Client: My target is 5-hydroxyisourate hydrolase from Enterobacterales: MNKSALYLLLTPLMMAPALSIAASDILSVHILNQQTGKPASNVEVTLEKKQSNTWVRLNSEKTDNDGRIKSIWPDNTETPTVGDYRVVFKTGEYFKEQGKESFFPEIPVEFHINNVNEHYHIPLLLSQYGYSTYRGS

The starting design is a 67-residue minibinder: GESESAIQSHFPLTEENQKLLMKIFDMEDRKYERKLEGDDDDDDEEDEEFLRYMRIINEAMKKYASQ

Co-folded model of the target and the binder:
């Protein structure tokens, strides 16, 4: 009786779960603290969709130790719908936790999705008194 | 679309500073990717260049905010 065939059948199974999780990145963010030159970790970011002149919250996540949210989109959503969205960076609380004041209580960044199969990336260069953002890659 | 509509900033950025903004994030992305690959080296020349670009944008923001 050959036990080598049994462990070979188990080895390929460990590759599949990682691939299925990594494939659904619709919208990512990356925050750099302009004043320290370092990632801004633990910053809350909310995703909202414009519906009938109001903003409806879809999800909220916090940046990791590298200042990133790899996917702010809820995993159980098949695709985004076409429309106007925004991410709201809760930067006032981020600076407050460091004992600093921020000119902005939060920073909303609006964008439009018209291609539901694209990946979107929003980098934010952040200070207490200013910010810069653009559509990244 | 318009090229300026691709960048949103609280302060107006020169075309040169817009390029630096994108370069700052590209440099950080490359450093992050090397870290994920297990290459935990420090490139002192690249780190100094990154900080220099950051200072340029910081000074531009400070000049605008002091007006």
């Amino acid at each position: 009786m050959n036990k080598s065939a049994l462990y070979l059948l188990l080895t390929p199974l460990m590759m599949a779960p990682a691939l299925s999780i990594a494939a659904s990145d619709i919208l990512s963010v990356h925050i750099l603290n302009q004043q320290t030159g370092k990632p801004a970790s633990n910053v809350e970011v909310t995703l909202e969709k414009k519906q009938s002149n109001t903003w409806v919250r879809l999800n909220s996540e916090k940046t990791d130790n590298d200042g990133r949210i790899k996917s702010i989109w809820p995993d159980n959503t098949e695709t985004p719908t076409v429309g106007d969205y925004r991410v709201v960076f809760k930067t006032g609380e981020y600076f407050k936790e460091q004992g600093k004041e921020s000119f902005f209580p939060e920073i909303p960044v609006e964008f439009h999705i018209n291609n539901v199969n694209e990946h979107y990336h929003i980098p934010l260069l952040l200070s207490q008194y200013g910010y810069s953002t653009y559509r990244g890659s | 679309g318009e090229s300026e509509s691709a960048i949103q900033s609280h302060f107006p950025l020169t075309e040169e500073n817009q390029k630096l903004l994108m370069k700052i994030f590209d440099m950080e992305d490359r450093k992050y990717e090397r870290k994920l690959e297990g290459d935990d080296d420090d490139d002192d020349e690249e780190d100094e260049e990154f900080l220099r670009y950051m200072r340029i944008i910081n000074e531009a923001m400070k000049k605008y905010a002091s007006q």

How does it sit?

Consultant: All structures and outcomes here come from computation, not experiment. The binder's loop from Ile7 to His10 runs along a target strand, pairing backbones with target Tyr131 and Thr133. Helix 1 lays Phe25 on the target's sheet and extends toward target Asp66 and Arg68. Helix 2 lies against target Gln34, Gly37 and Leu125.

Client: True or false: with Y32Q, the binder no longer binds as well as the starting design.

Consultant: True, it is predicted to bind less well. Tyr32, on helix 1, rests against target Asp66 and Arg68 and hydrogen-bonds to Lys70. Glutamine engages only Asp66, and binder Lys35 loses its salt bridge to that residue. The starting design remains the running best.

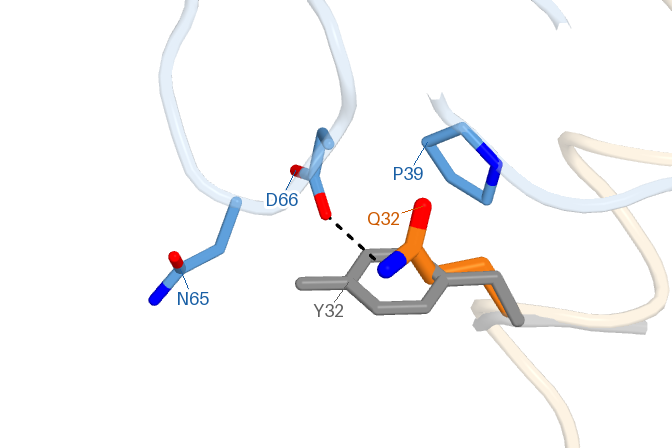
Y32Q near target Pro39, Asn65 and Asp66, with the old binder overlaid on the new pose, the old side chain gray, the new orange and target residues blue. In every panel, a dashed line is a polar contact in that particular model; the text follows the consensus of the predictions, so the two can differ.

Client: Is it a worse binder after I24N?

Consultant: Yes, predicted binding is far worse. Ile24, on helix 1, only grazes target Leu32, yet the asparagine variant cannot be placed reliably on the target. So slight a contact doesn't explain this; perhaps isoleucine supports the binder's own fold.

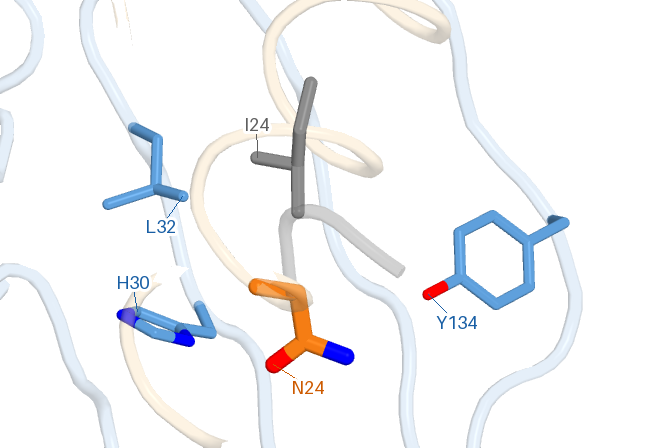
I24N overlaid on the earlier design's pose, near target His30, Leu32 and Tyr134.

Client: Evaluate F25M against the running best.

Consultant: It probably underperforms. The binder's Phe25 covers target His30, Leu32, Pro123, Leu124, Leu125 and Tyr134. Methionine loses Leu124 and Leu125, although binder Phe50 gains contact with Leu32. A flexible chain seems to fill this largely nonpolar patch less well than a broad ring.

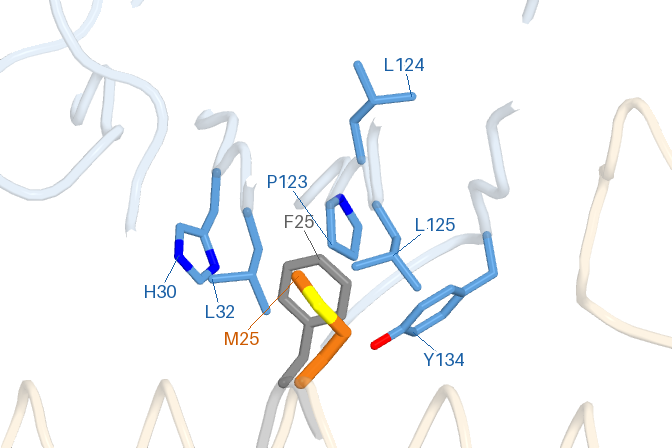
F25M among target His30, Leu32, Pro123, Leu124, Leu125 and Tyr134.

Client: True or false: M22S weakens binding.

Consultant: True, according to the prediction. Both methionine and serine touch target Tyr134 from helix 1, so the contacts leave the cause open. Methionine plausibly offers the ring more nonpolar surface.

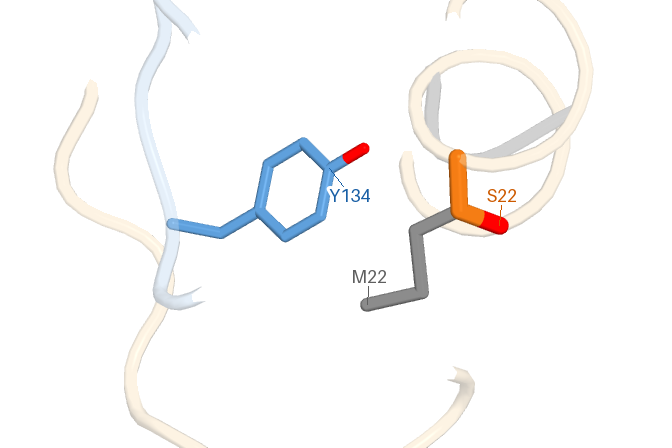
M22S beside target Tyr134.

Client: Is the binder worse after F50W?

Consultant: No, it is expected to bind about the same. Either ring on helix 2 lies against target Gly37, and the larger one finds no new partner. Phe50 stays.

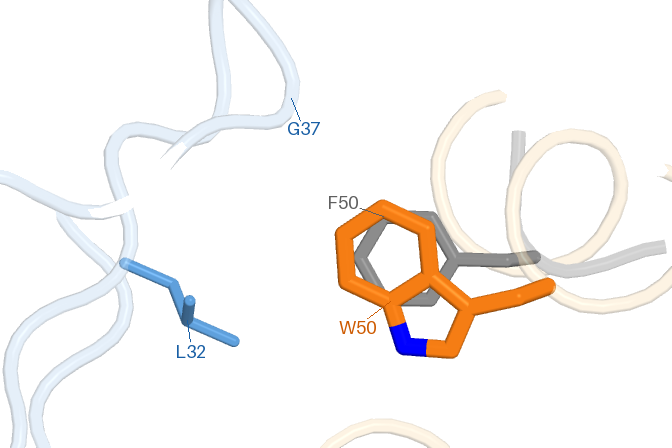
F50W near target Leu32 and Gly37.

Client: How does D29N compare with the running best?

Consultant: It probably falls short. Asp29, on helix 1, forms a salt bridge with target Arg68, whereas asparagine makes only a hydrogen bond. Their shapes are similar, which suggests that the negative charge matters.

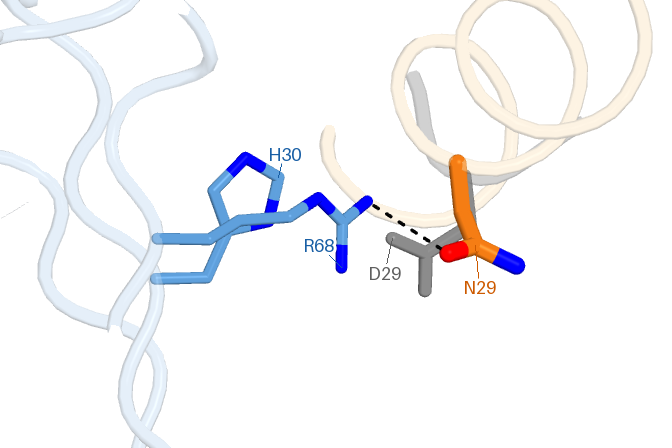
D29N near target His30 and Arg68.

Client: True or false: with I57L, the binder no longer binds as well.

Consultant: False; it is predicted to bind better. Leucine keeps isoleucine's contact with target Leu125, and its backbone gains a hydrogen bond to target Gln34. Binder Ile24, Phe50 and Met61 also pick up target Leu125, Leu32 and Ser127, respectively. Moving the side chain's branch outward may let helix 2 settle more snugly. I57L is carried forward.

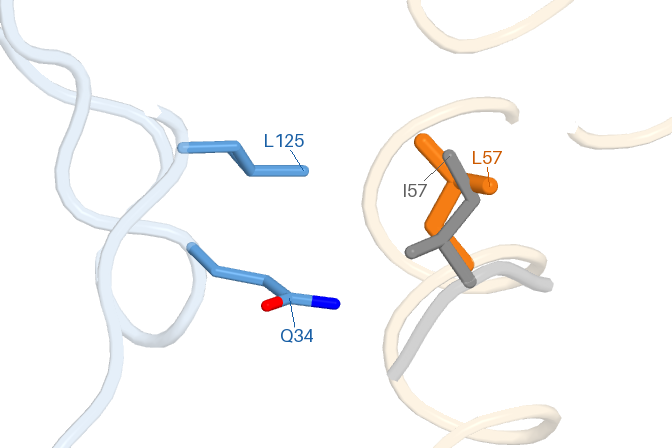
I57L beside target Gln34 and Leu125.

Client: Is the binder worse after D29S than this running best?

Consultant: Yes, its modelled binding is far worse. Serine gives up the salt bridge and merely brushes target Arg68 and His30, while binder Met61 slips off target Ser127. Asparagine lacks the charge; serine apparently lacks the reach as well.

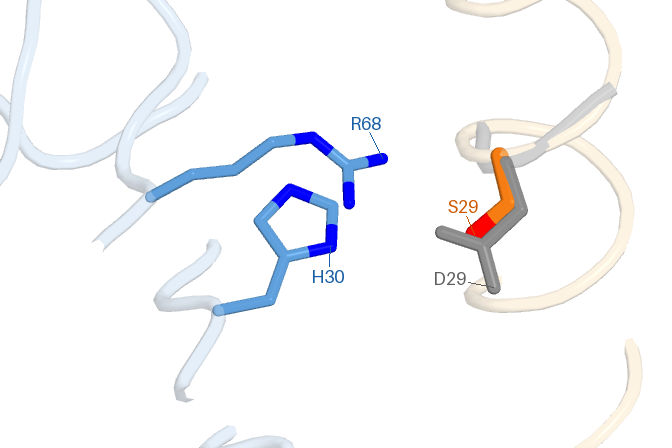
D29S near target His30 and Arg68.

Client: Evaluate the substitution M61E.

Consultant: It probably outperforms the running best. Met61, on helix 2, leans on target Ser127 and Gly130. Glutamate instead hydrogen-bonds to target Gln34, Ser127 and the Gly130 backbone, so this polar edge seems to suit a hydrogen-bond acceptor. Binder Asn58 regains hydrogen bonds to Gln34 as Leu57 loses its own, and binder His10 gains one to the backbone of target Tyr129. M61E is kept.

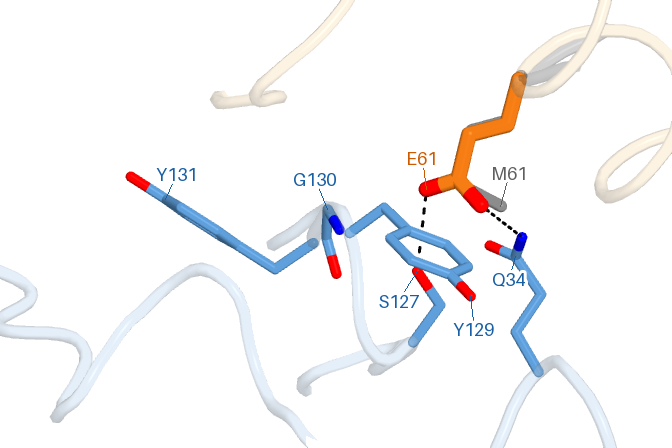
M61E among target Gln34, Ser127, Tyr129, Gly130 and Tyr131.

Client: True or false: adding L57E weakens binding.

Consultant: True, it is computed to bind less well. Binder Leu57 now only skims target Gln34 and Leu125. Glutamate contacts Leu125 and bonds to Gln34 through its backbone, but binder Ile24 loses Leu125 and Glu61 loses its bond to Gln34. A charge beside nonpolar Leu125 may be costly, so leucine stays.

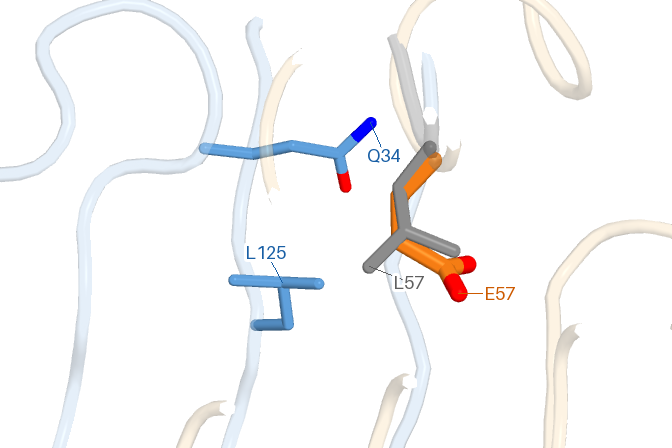
L57E beside target Gln34 and Leu125.

Client: Is the binder worse after S5F?

Consultant: No, predicted binding is about the same. Ser5, in the binder's loop, hardly reaches target Arg135, and phenylalanine finds no lasting partner. Binder His10 loses its bond to target Tyr129 without evident cost. The substitution is not kept.

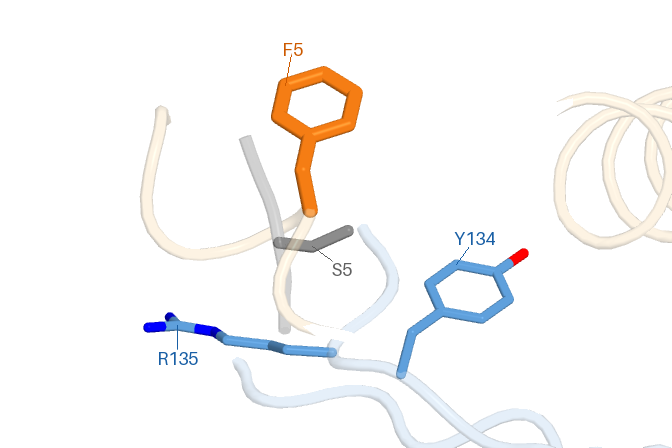
S5F near target Tyr134 and Arg135.

Client: How does E61D fare against the running best?

Consultant: It probably underperforms. Aspartate keeps the hydrogen bond to target Ser127 but loses those to Gln34 and Gly130, and binder Asn58 lets go of the Gln34 backbone. With the charge unchanged, the shorter reach is the likely cause.

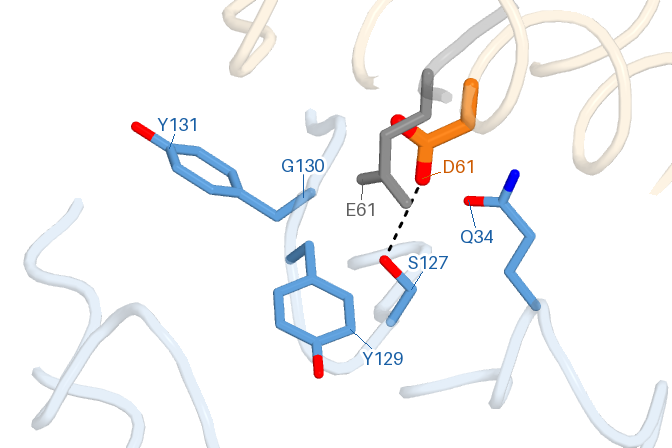
E61D among target Gln34, Ser127, Tyr129, Gly130 and Tyr131.

Client: True or false: with L51I, the binder binds less well.

Consultant: False; it is expected to bind about as well. Leu51, on helix 2, only grazes target Gly37, and isoleucine makes no consistent contact, so the position looks peripheral. This step leaves the running best unchanged.

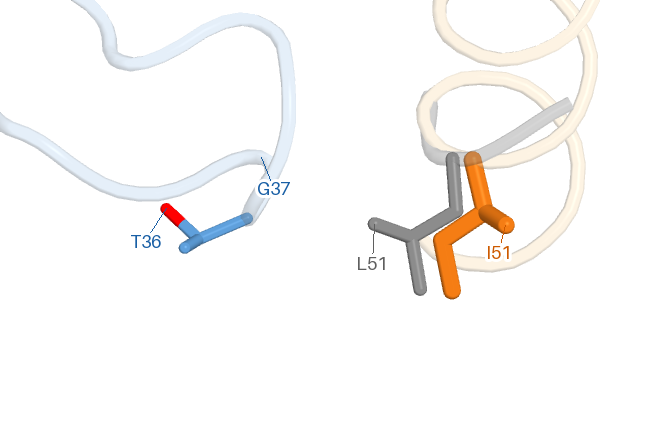
L51I near target Thr36 and Gly37.

Client: Is it a worse binder after F25H?

Consultant: Yes, far worse in the prediction. Histidine retains target Leu32, Pro123, Leu124 and Tyr134 but loses His30 and Leu125, and binder His10 loses its bond to target Tyr129. Taken with F25M, this suggests that the patch needs a ring that is both large and nonpolar.

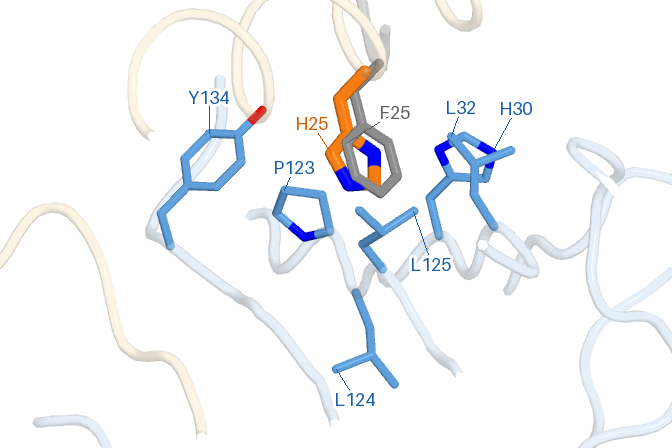
F25H among target His30, Leu32, Pro123, Leu124, Leu125 and Tyr134.

Client: Evaluate how H10T affects the binder.

Consultant: It probably outperforms the running best. Like histidine, threonine at this loop position touches target Phe104, Gly130 and Tyr131 and pairs backbones with Tyr131. Its side chain, however, bonds to the backbone of Tyr131 instead of Tyr129. A short, branched residue with a hydroxyl may suit this strand-like pairing, even though binder Ile7 loses target Tyr134 and binder Ser9 loses its bond to Tyr131. H10T is carried forward.

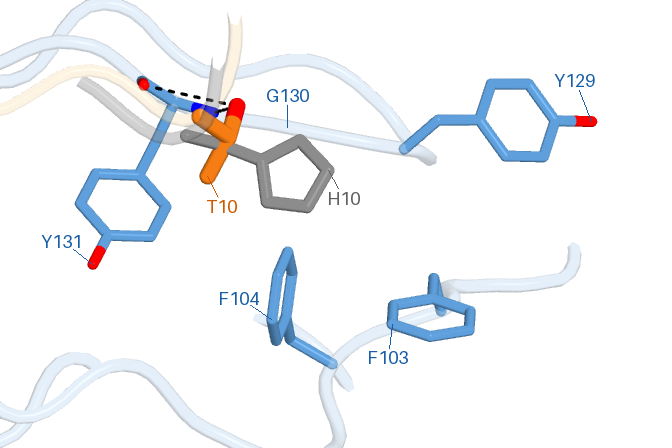
H10T among target Phe103, Phe104, Tyr129, Gly130 and Tyr131.

Client: True or false: S3F weakens binding.

Consultant: False; modelled binding is about the same. Neither residue at this binder loop position stays in touch with the target, and Ser3 is retained.

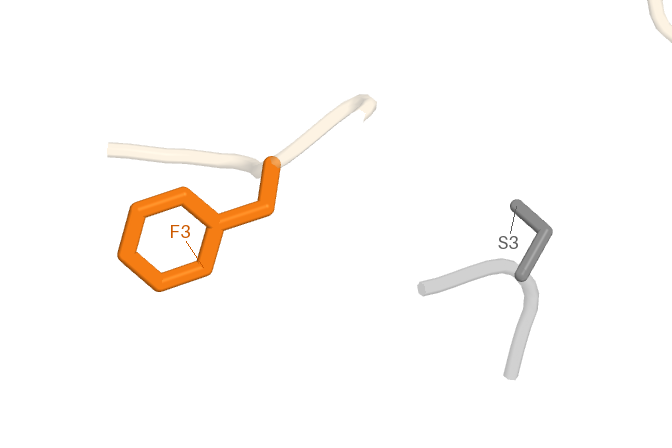
S3F with the old binder overlaid on the new pose and no target residue close enough to draw.

Client: Which design is best overall?

Consultant: The one with H10T+I57L+M61E, predicted to bind far better than the start, with a confidently modelled interface: GESESAIQSTFPLTEENQKLLMKIFDMEDRKYERKLEGDDDDDDEEDEEFLRYMRILNEAEKKYASQ

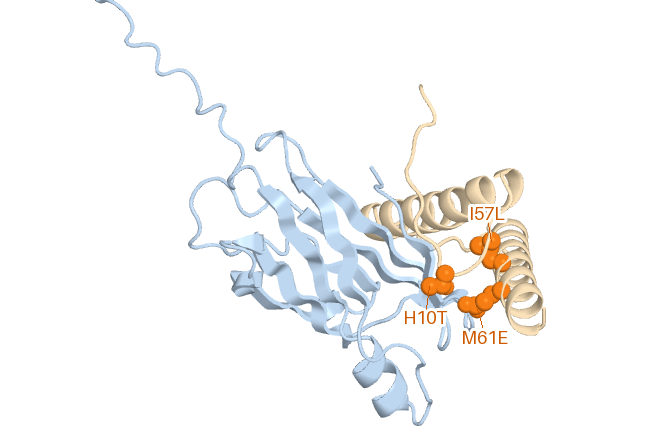
The final complex, with the target pale blue, the binder pale orange and the side chains of H10T+I57L+M61E as orange spheres.

Client: What does this target want from a binder?

Consultant: The predictions favor a nonpolar center with well-fitted polar edges. Binder Phe25 covers the patch around target Leu32, Leu125 and Tyr134, flanked by binder Leu21, Met22 and Met54, with leucine preferred at 57. On one side, binder Asp29 supplies a negative charge for target Arg68, while binder Tyr32 and Lys35 meet target Asp66. On the other, binder Asn58 bonds to target Gln34, and Glu61 has the length to reach Gln34, Ser127 and Gly130. The binder's loop pairs with the target strand, where threonine is favored over histidine at 10.

They argue against polar replacements at binder positions 22, 24, 25 and 57, removing the ring at 25 or 32, neutralizing Asp29 and shortening Glu61. Extra aromatic bulk at 3, 5 or 50 brings no predicted gain.